User: The target is a lysozyme inhibitor LprI family protein from Clostridium.

Target sequence: MDSKISSNNIPHNKNFINSSNKQTSKNSKKAKIFKTKKQSYLNKLNSTETTLNTRLEKKFAGTTLEMRQAAEERYIIWDKHLNQIYSDLKNTLPINAINNLKKEQIKWISNRDKEAQKKSDLFKGGSIMPIQNLMSIGNSTKKRCYELVNKYMD

Starting nanobody, numbered sequentially along the chain: QVQLVESGGGSVQAGGSLRLSCAASGNTSSIKVMGWFRQGPGKEREGVASIMAGSKNTYYTDSVKGRFTISQDNAKNTIYLQMNSLKPEDTAMYFCAGIDEWFLGISSDDDLDYWGRGTQVTVSS

In silico complex, binder last:
Amino acid sequence: MDSKISSNNIPHNKNFINSSNKQTSKNSKKAKIFKTKKQSYLNKLNSTETTLNTRLEKKFAGTTLEMRQAAEERYIIWDKHLNQIYSDLKNTLPINAINNLKKEQIKWISNRDKEAQKKSDLFKGGSIMPIQNLMSIGNSTKKRCYELVNKYMD
Amino acid sequence: QVQLVESGGGSVQAGGSLRLSCAASGNTSSIKVMGWFRQGPGKEREGVASIMAGSKNTYYTDSVKGRFTISQDNAKNTIYLQMNSLKPEDTAMYFCAGIDEWFLGISSDDDLDYWGRGTQVTVSS
Repeated sequence: MDSKISSNNIPHNKNFINSSNKQTSKNSKKAKIFKTKKQSYLNKLNSTETTLNTRLEKKFAGTTLEMRQAAEERYIIWDKHLNQIYSDLKNTLPINAINNLKKEQIKWISNRDKEAQKKSDLFKGGSIMPIQNLMSIGNSTKKRCYELVNKYMD
Repeated sequence: QVQLVESGGGSVQAGGSLRLSCAASGNTSSIKVMGWFRQGPGKEREGVASIMAGSKNTYYTDSVKGRFTISQDNAKNTIYLQMNSLKPEDTAMYFCAGIDEWFLGISSDDDLDYWGRGTQVTVSS
């Protein structure tokens, strides 16, 4: 069971083509520091986490409406990152790895939704139930972004 | 690296009170929820109380409602558990725990990111 927007439309990106050439350039007399694709993504994810925590802290401590808005915005932003990561991986991995990734994502979506339902059922019948659901899927989606970057990127 | 250090455990007679403290240190800005767990003799570890950082949203397991109060001092990165009307059944090792994610209610062991070494509470009849 797919998330509504997680499976397509992340831009294609080739790993390390430029980094393999840097060691022999005309400026190679000094060692140069470069960022990997993995490190670039991790920096972006870390910056996103810091920004979201700062921006949403007061809403998470606020009314039930404010908490719902914060949980929803957080999920949407992490889902956007996941879609970008997934699309990049589909455009750079060999076909056997793409097939494995698709199976992983289907299972991951099912497990995410089951976990969110389990956690939100503790509040069945109240306004807190959908907020806990959104918090859970947002948390899982953030975690998945890091998992895919760490597992599949160099 | 986050460290959680509990204090305030001890022995008390039934009907008495104790106040536990848990100080968090290190990279604590990531902690969204803190709480207390306990493990009695021969029992599984269970959640007792939790509080979402910077919030008045608190949660308690049923057996302690009305007797225990969780609170926080954000300036000191510390949470407290005021335990009143203690019963022999409250005898347990009490653990402070923390979670890096937004969460409502009392979490399961699987959701915890950090834990302290625990402090013993013994309630004699």

Reply: All structures and outcomes here are computed predictions, not measurements.

User: In the binder's CDR1, K32 forms a salt bridge with target E49 and rests against N53. What does K32N do?

Reply: The modelled interface deteriorates, so the starting design remains the incumbent. N32 only grazes target N53, and binder Y59 loses target F123. Losing the E49 salt bridge probably contributes, although binder K76 gains one with target E57.

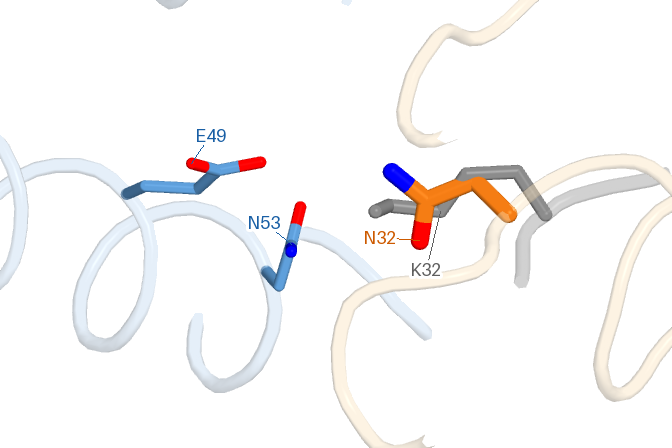
K32N beside target E49 and N53, with the old side chain gray, the new one orange and target residues blue. Here and below, any dashes link polar atoms that lie close in one sampled model; some don't hold up in repeat predictions, and the text doesn't count them.

User: What about G54R with L104F? G54 in CDR2 brushes target A61, while L104 in CDR3 nestles among target F123, I128, I131 and M135, its backbone hydrogen-bonded to Q132.

Reply: The calculation strongly disfavors this variant. R54 hardly reaches target E57, and F104 trades target F123 for M67. The ring may fit this hydrophobic patch less well than leucine, but either substitution could be responsible.

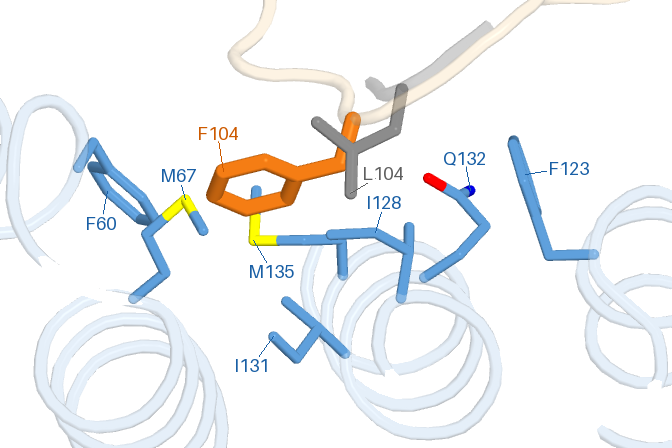
L104F among target F60, M67, F123, I128, I131, Q132 and M135.

User: In CDR3, E101 lies against target N139, and D111 pairs with target K119 near the like-charged E115. How do E101A and D111Q fare?

Reply: The modelled interaction gets much weaker. The binder cannot be placed reliably, so there are no new contacts to interpret. One or both acidic side chains may help position the loop.

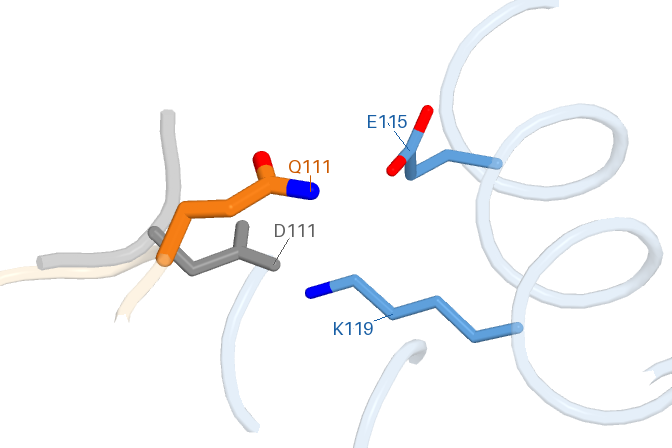
D111Q with target E115 and K119.

User: And I99S with F103L, both in CDR3? I99 has no consistent target contact, and F103 leans on target K119 and Q132.

Reply: The modelled interface improves, making this the incumbent. L103 keeps those partners and adds target S136. Binder W102 reaches target E57, S107 meets target L122, and the G105 backbone bonds to target Q132, though K32 loses its salt bridge. Smaller side chains may let the loop settle against the target's helices, but neither substitution is isolated.

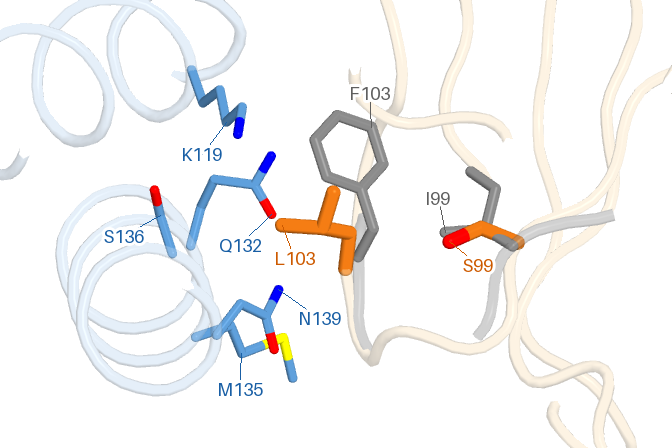
F103L and I99S with target K119, Q132, M135, S136 and N139.

User: Suppose L103F accompanies S107A, altering the binder residues that touch target K119, Q132, S136 and L122?

Reply: That pair is disfavored by the calculation. F103 merely skims target Q132 and M135, A107 has no lasting contact, and binder G105 loses its hydrogen bond. This fits a preference for leucine at 103, though losing the serine may also matter.

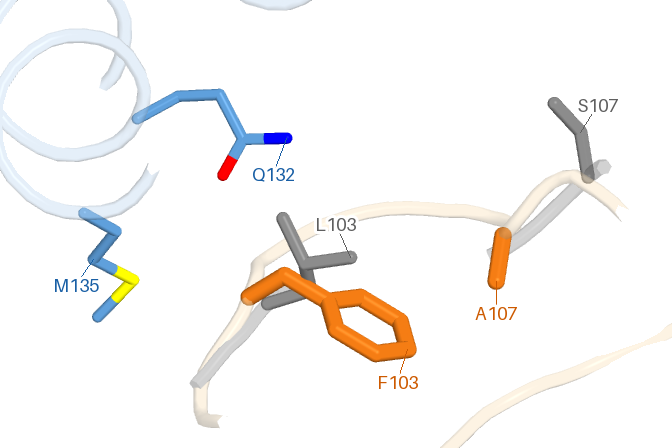
L103F and S107A near target Q132 and M135, with the old binder laid onto the new pose.

User: Binder D100 in CDR3 makes no persistent target contact. Does D100N alone matter?

Reply: The modelled interaction gets stronger, and D100N is carried forward. N100 has no regular partner either, so contacts do not explain the gain. Removing a negative charge might ease repulsion in this acidic loop.

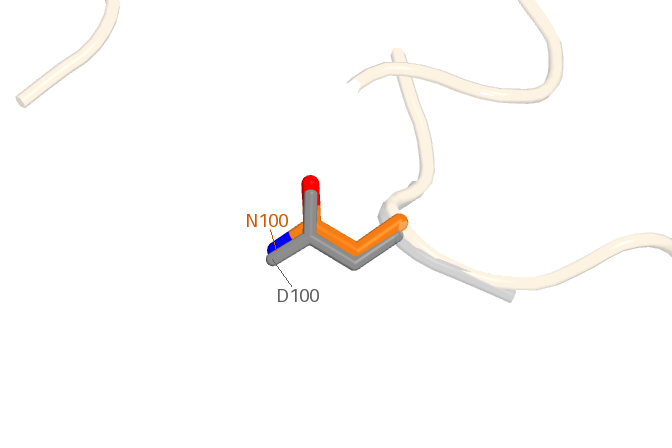
D100N, with no target residue close enough to be drawn.

User: Binder W102 lies against target E57, F60 and R74, with a backbone hydrogen bond to N139, and binder S107 touches target L122. What follows from W102Q with S107D?

Reply: The modelled interface deteriorates. Q102 keeps target F60 and the backbone bond and touches M135, but gives up E57 and R74. D107 still meets target L122, while binder E101 loses a salt bridge to target R74. Glutamine probably cannot replace the broad indole surface, though the added charge at 107 could contribute.

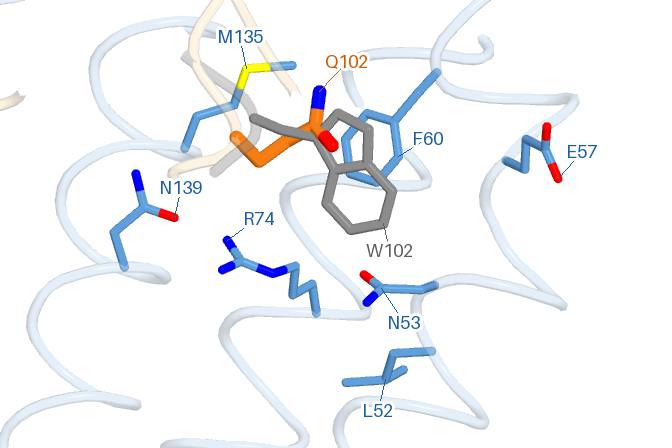
W102Q with target L52, N53, E57, F60, R74, M135 and N139.

User: In CDR2, M52 contacts target F60 and M135, while T58 has no stable partner. What about M52L with T58A?

Reply: The modelled interaction is essentially unchanged, and the incumbent stays. L52 makes only light contact with target F60, M67 and M135, suggesting some tolerance for another hydrophobic side chain here.

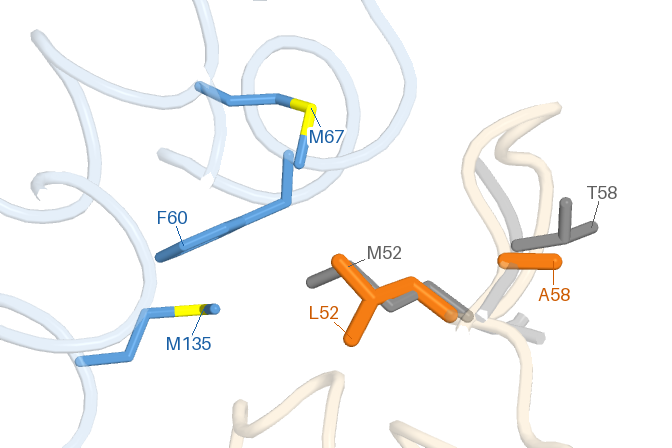
M52L and T58A with target F60, M67 and M135.

User: Binder K32 now rests on target N53, and G54 still brushes target A61. How does K32R with G54S compare?

Reply: It is favored by the calculation and becomes the incumbent. R32 stays on target N53, while S54 sits against target A61 and hydrogen-bonds to the F60 backbone. Binder L104 gains target M67, I128 and I131, although L103 loses target K119. The serine's new bond is a plausible cause, but the substitutions arrive together.

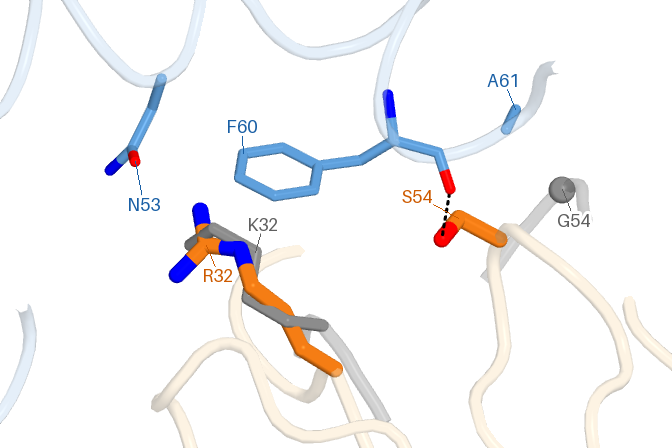
G54S and K32R with target N53, F60 and A61.

User: What if R32K restores lysine beside target N53, while L112A shortens a CDR3 residue with no sustained target contact?

Reply: The modelled interface improves, and both substitutions are kept. K32 only grazes target N53 and A112 remains without a partner, but binder D110 gains a salt bridge to target K119. An indirect shift in CDR3 may be responsible, though the credit cannot be divided.

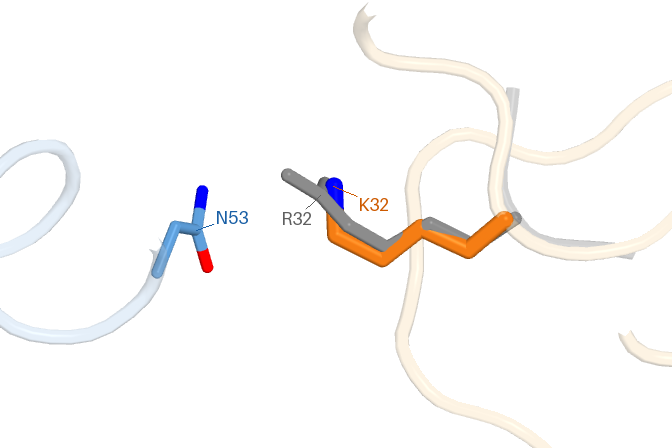
R32K beside target N53.

User: Binder G105 hydrogen-bonds through its backbone to target Q132. What does G105W do?

Reply: The modelled interaction becomes much weaker. W105 keeps that bond and adds contact with target L122 and F123. However, binder M52 loses target F60, S54 loses its bond to that residue, and Y59 moves from target L122 to I128. The bulky ring seems to gain its contacts at the expense of CDR2.

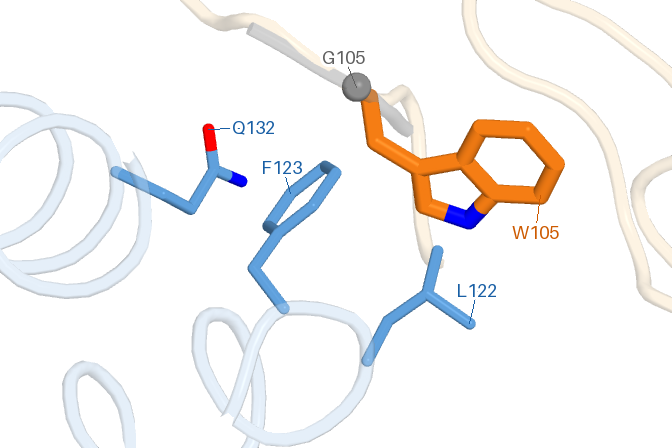
G105W with target L122, F123 and Q132.

User: And G105F, at that same glycine by target Q132, together with D109E, at a CDR3 position lacking regular contact?

Reply: The calculation disfavors the pair. F105 lies against target L122 and F123 and retains the backbone bond, while E109 finds no partner. Binder M52 and S54 lose their hold on target F60 and A61, again suggesting that a ring here disturbs CDR2.

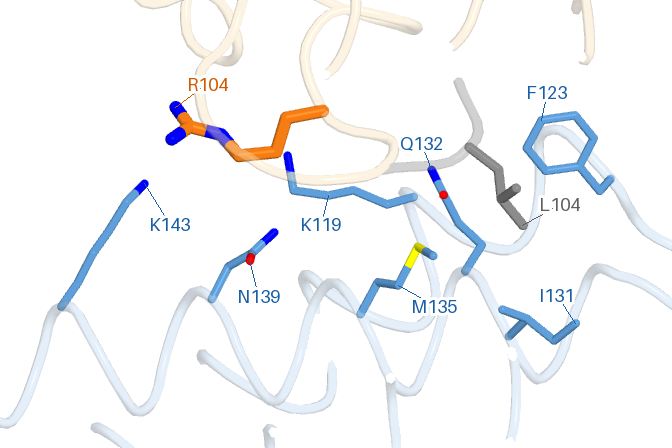
L104R with target K119, F123, I131, Q132, M135, N139 and K143, with the variant laid onto the earlier design's pose.

User: Between those two variants comes L104R with D110H, made from the same incumbent. Binder L104 contacts target M67, F123, I128, I131, Q132 and M135, and D110 pairs with target K119 near E115. How does it fare?

Reply: The modelled interface deteriorates sharply, more than with G105F and D109E, and no reliable placement emerges. Putting a charge into a hydrophobic patch is a likely cause, perhaps compounded by removing the acidic partner of target K119.

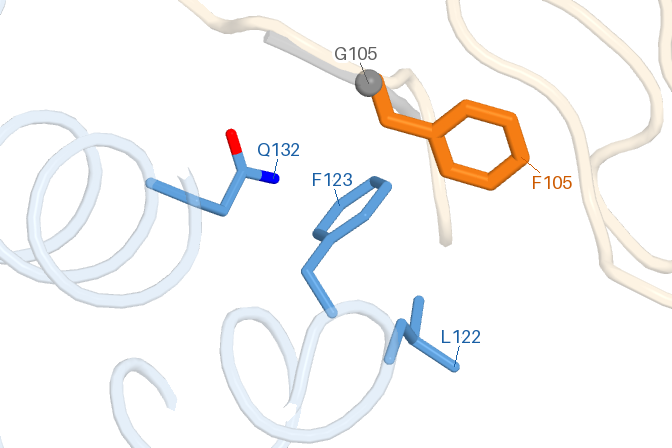
G105F with target L122, F123 and Q132.

User: Binder K32 and I106 lightly touch target N53 and L122, respectively. What about K32R with I106L?

Reply: This variant is strongly disfavored by the calculation. R32 rests on target N53, but L106 has no consistent contact, W102 loses target N53 and L104 loses target M67. These small shifts hardly explain so large a drop. Since R32 appears in an earlier favored variant, I106L is the likelier culprit, perhaps through loop shape.

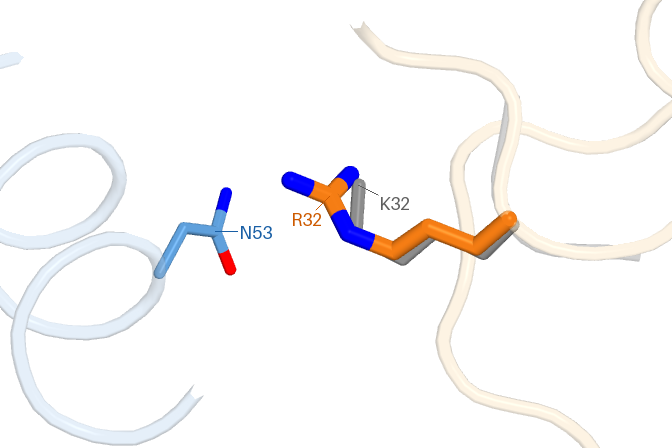
K32R beside target N53.

User: How about G105H with D110R, replacing the glycine bonded to target Q132 and the aspartate paired with target K119?

Reply: The modelled interaction gets weaker. R110 forms a salt bridge with target E115, and H105 touches target F123 but loses the backbone bond. Binder W102, L104 and S107 also shed contacts, so the new charge pair apparently cannot offset a disturbed CDR3.

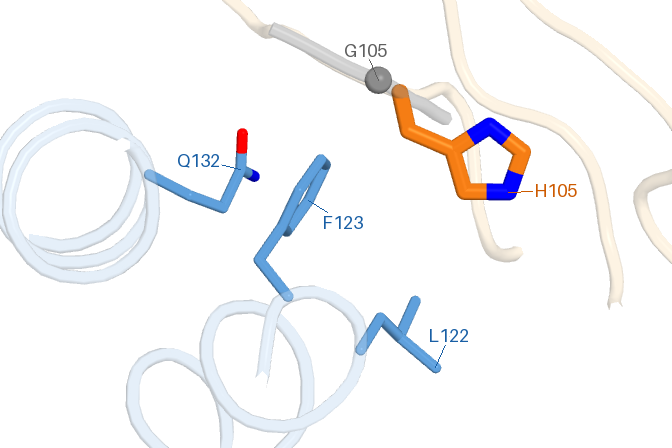
G105H with target L122, F123 and Q132.

User: Binder S54 engages target F60 and A61, and G105 bonds to target Q132. What happens with S54G and G105F?

Reply: The modelled interface deteriorates greatly. F105 meets target L122 and F123 and keeps its backbone bond, while G54 only skims target A61. The drop exceeds that of G105F with D109E, hinting that serine helps at 54, although the variants also differ at 109.

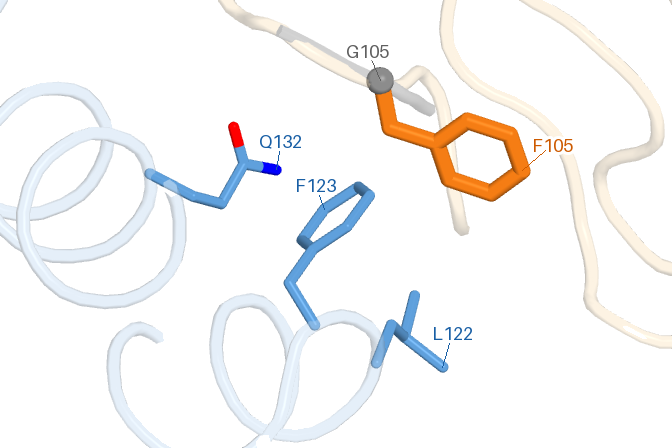
G105F near target L122, F123 and Q132.

User: And G105Q with S107M, where the incumbent touches target Q132 and L122?

Reply: The modelled interaction is far weaker. Q105 contacts target F123 without the backbone bond, M107 leaves target L122, and binder D110 loses its salt bridge. Larger side chains probably unsettle this stretch of CDR3.

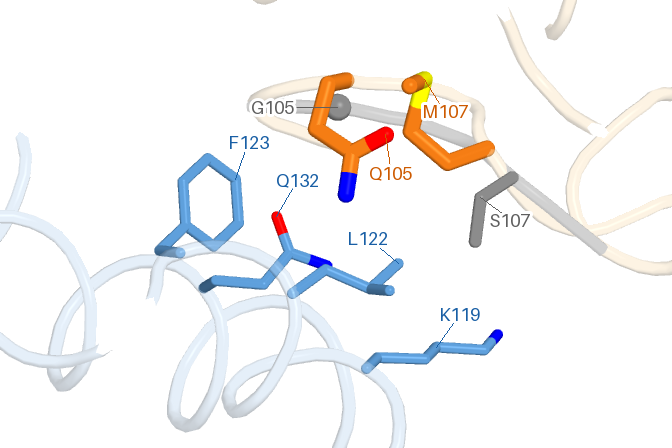
G105Q and S107M with target K119, L122, F123 and Q132.

User: Which design is best overall?

Reply: The incumbent carrying G54S, I99S, D100N, F103L and L112A. Its interface is confidently predicted and greatly improved over the start.

Final sequence: QVQLVESGGGSVQAGGSLRLSCAASGNTSSIKVMGWFRQGPGKEREGVASIMASSKNTYYTDSVKGRFTISQDNAKNTIYLQMNSLKPEDTAMYFCAGSNEWLLGISSDDDADYWGRGTQVTVSS

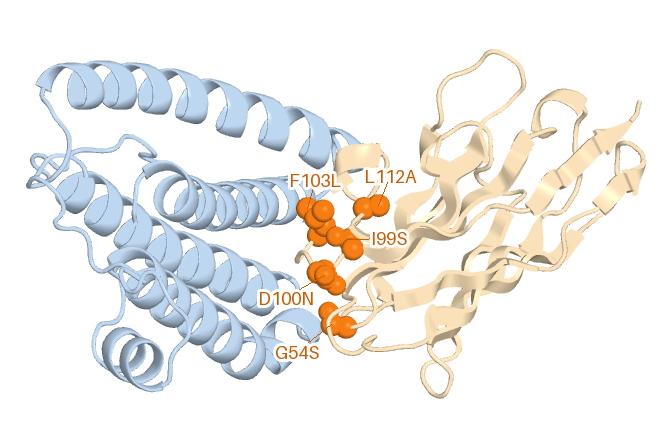
The whole final complex, with the target pale blue, the binder pale orange and side chains that differ from the start as orange spheres.

User: What does this target want from a binder?

Reply: The predictions favor a hydrophobic center in CDR3: a broad aromatic W102 against target N53, F60, R74 and M135, and an aliphatic L104 among target M67, F123, I128, I131 and M135. Backbone hydrogen bonds tie this loop to target N139 and Q132. Acidic binder residues flank it, with E101 pairing with target R74 and K142, and D110 and D111 with target K119.

In CDR2, the favored design has a hydrophobic M52 on target F60, a small hydrogen-bonding S54 by target F60 and A61, and an aromatic Y59 on target L122 and F123. Neutral N100 is favored over aspartate in the binder, whereas S54, S99, L103 and A112 are supported only in combination.

The predictions also favor keeping binder G105, since every variant replacing it fares worse, and more tentatively I106 and a small S107. They argue against charge or extra bulk at 104, shrinking W102, removing the acidic salt-bridge partners, and adding local contacts that dislodge the neighboring loop.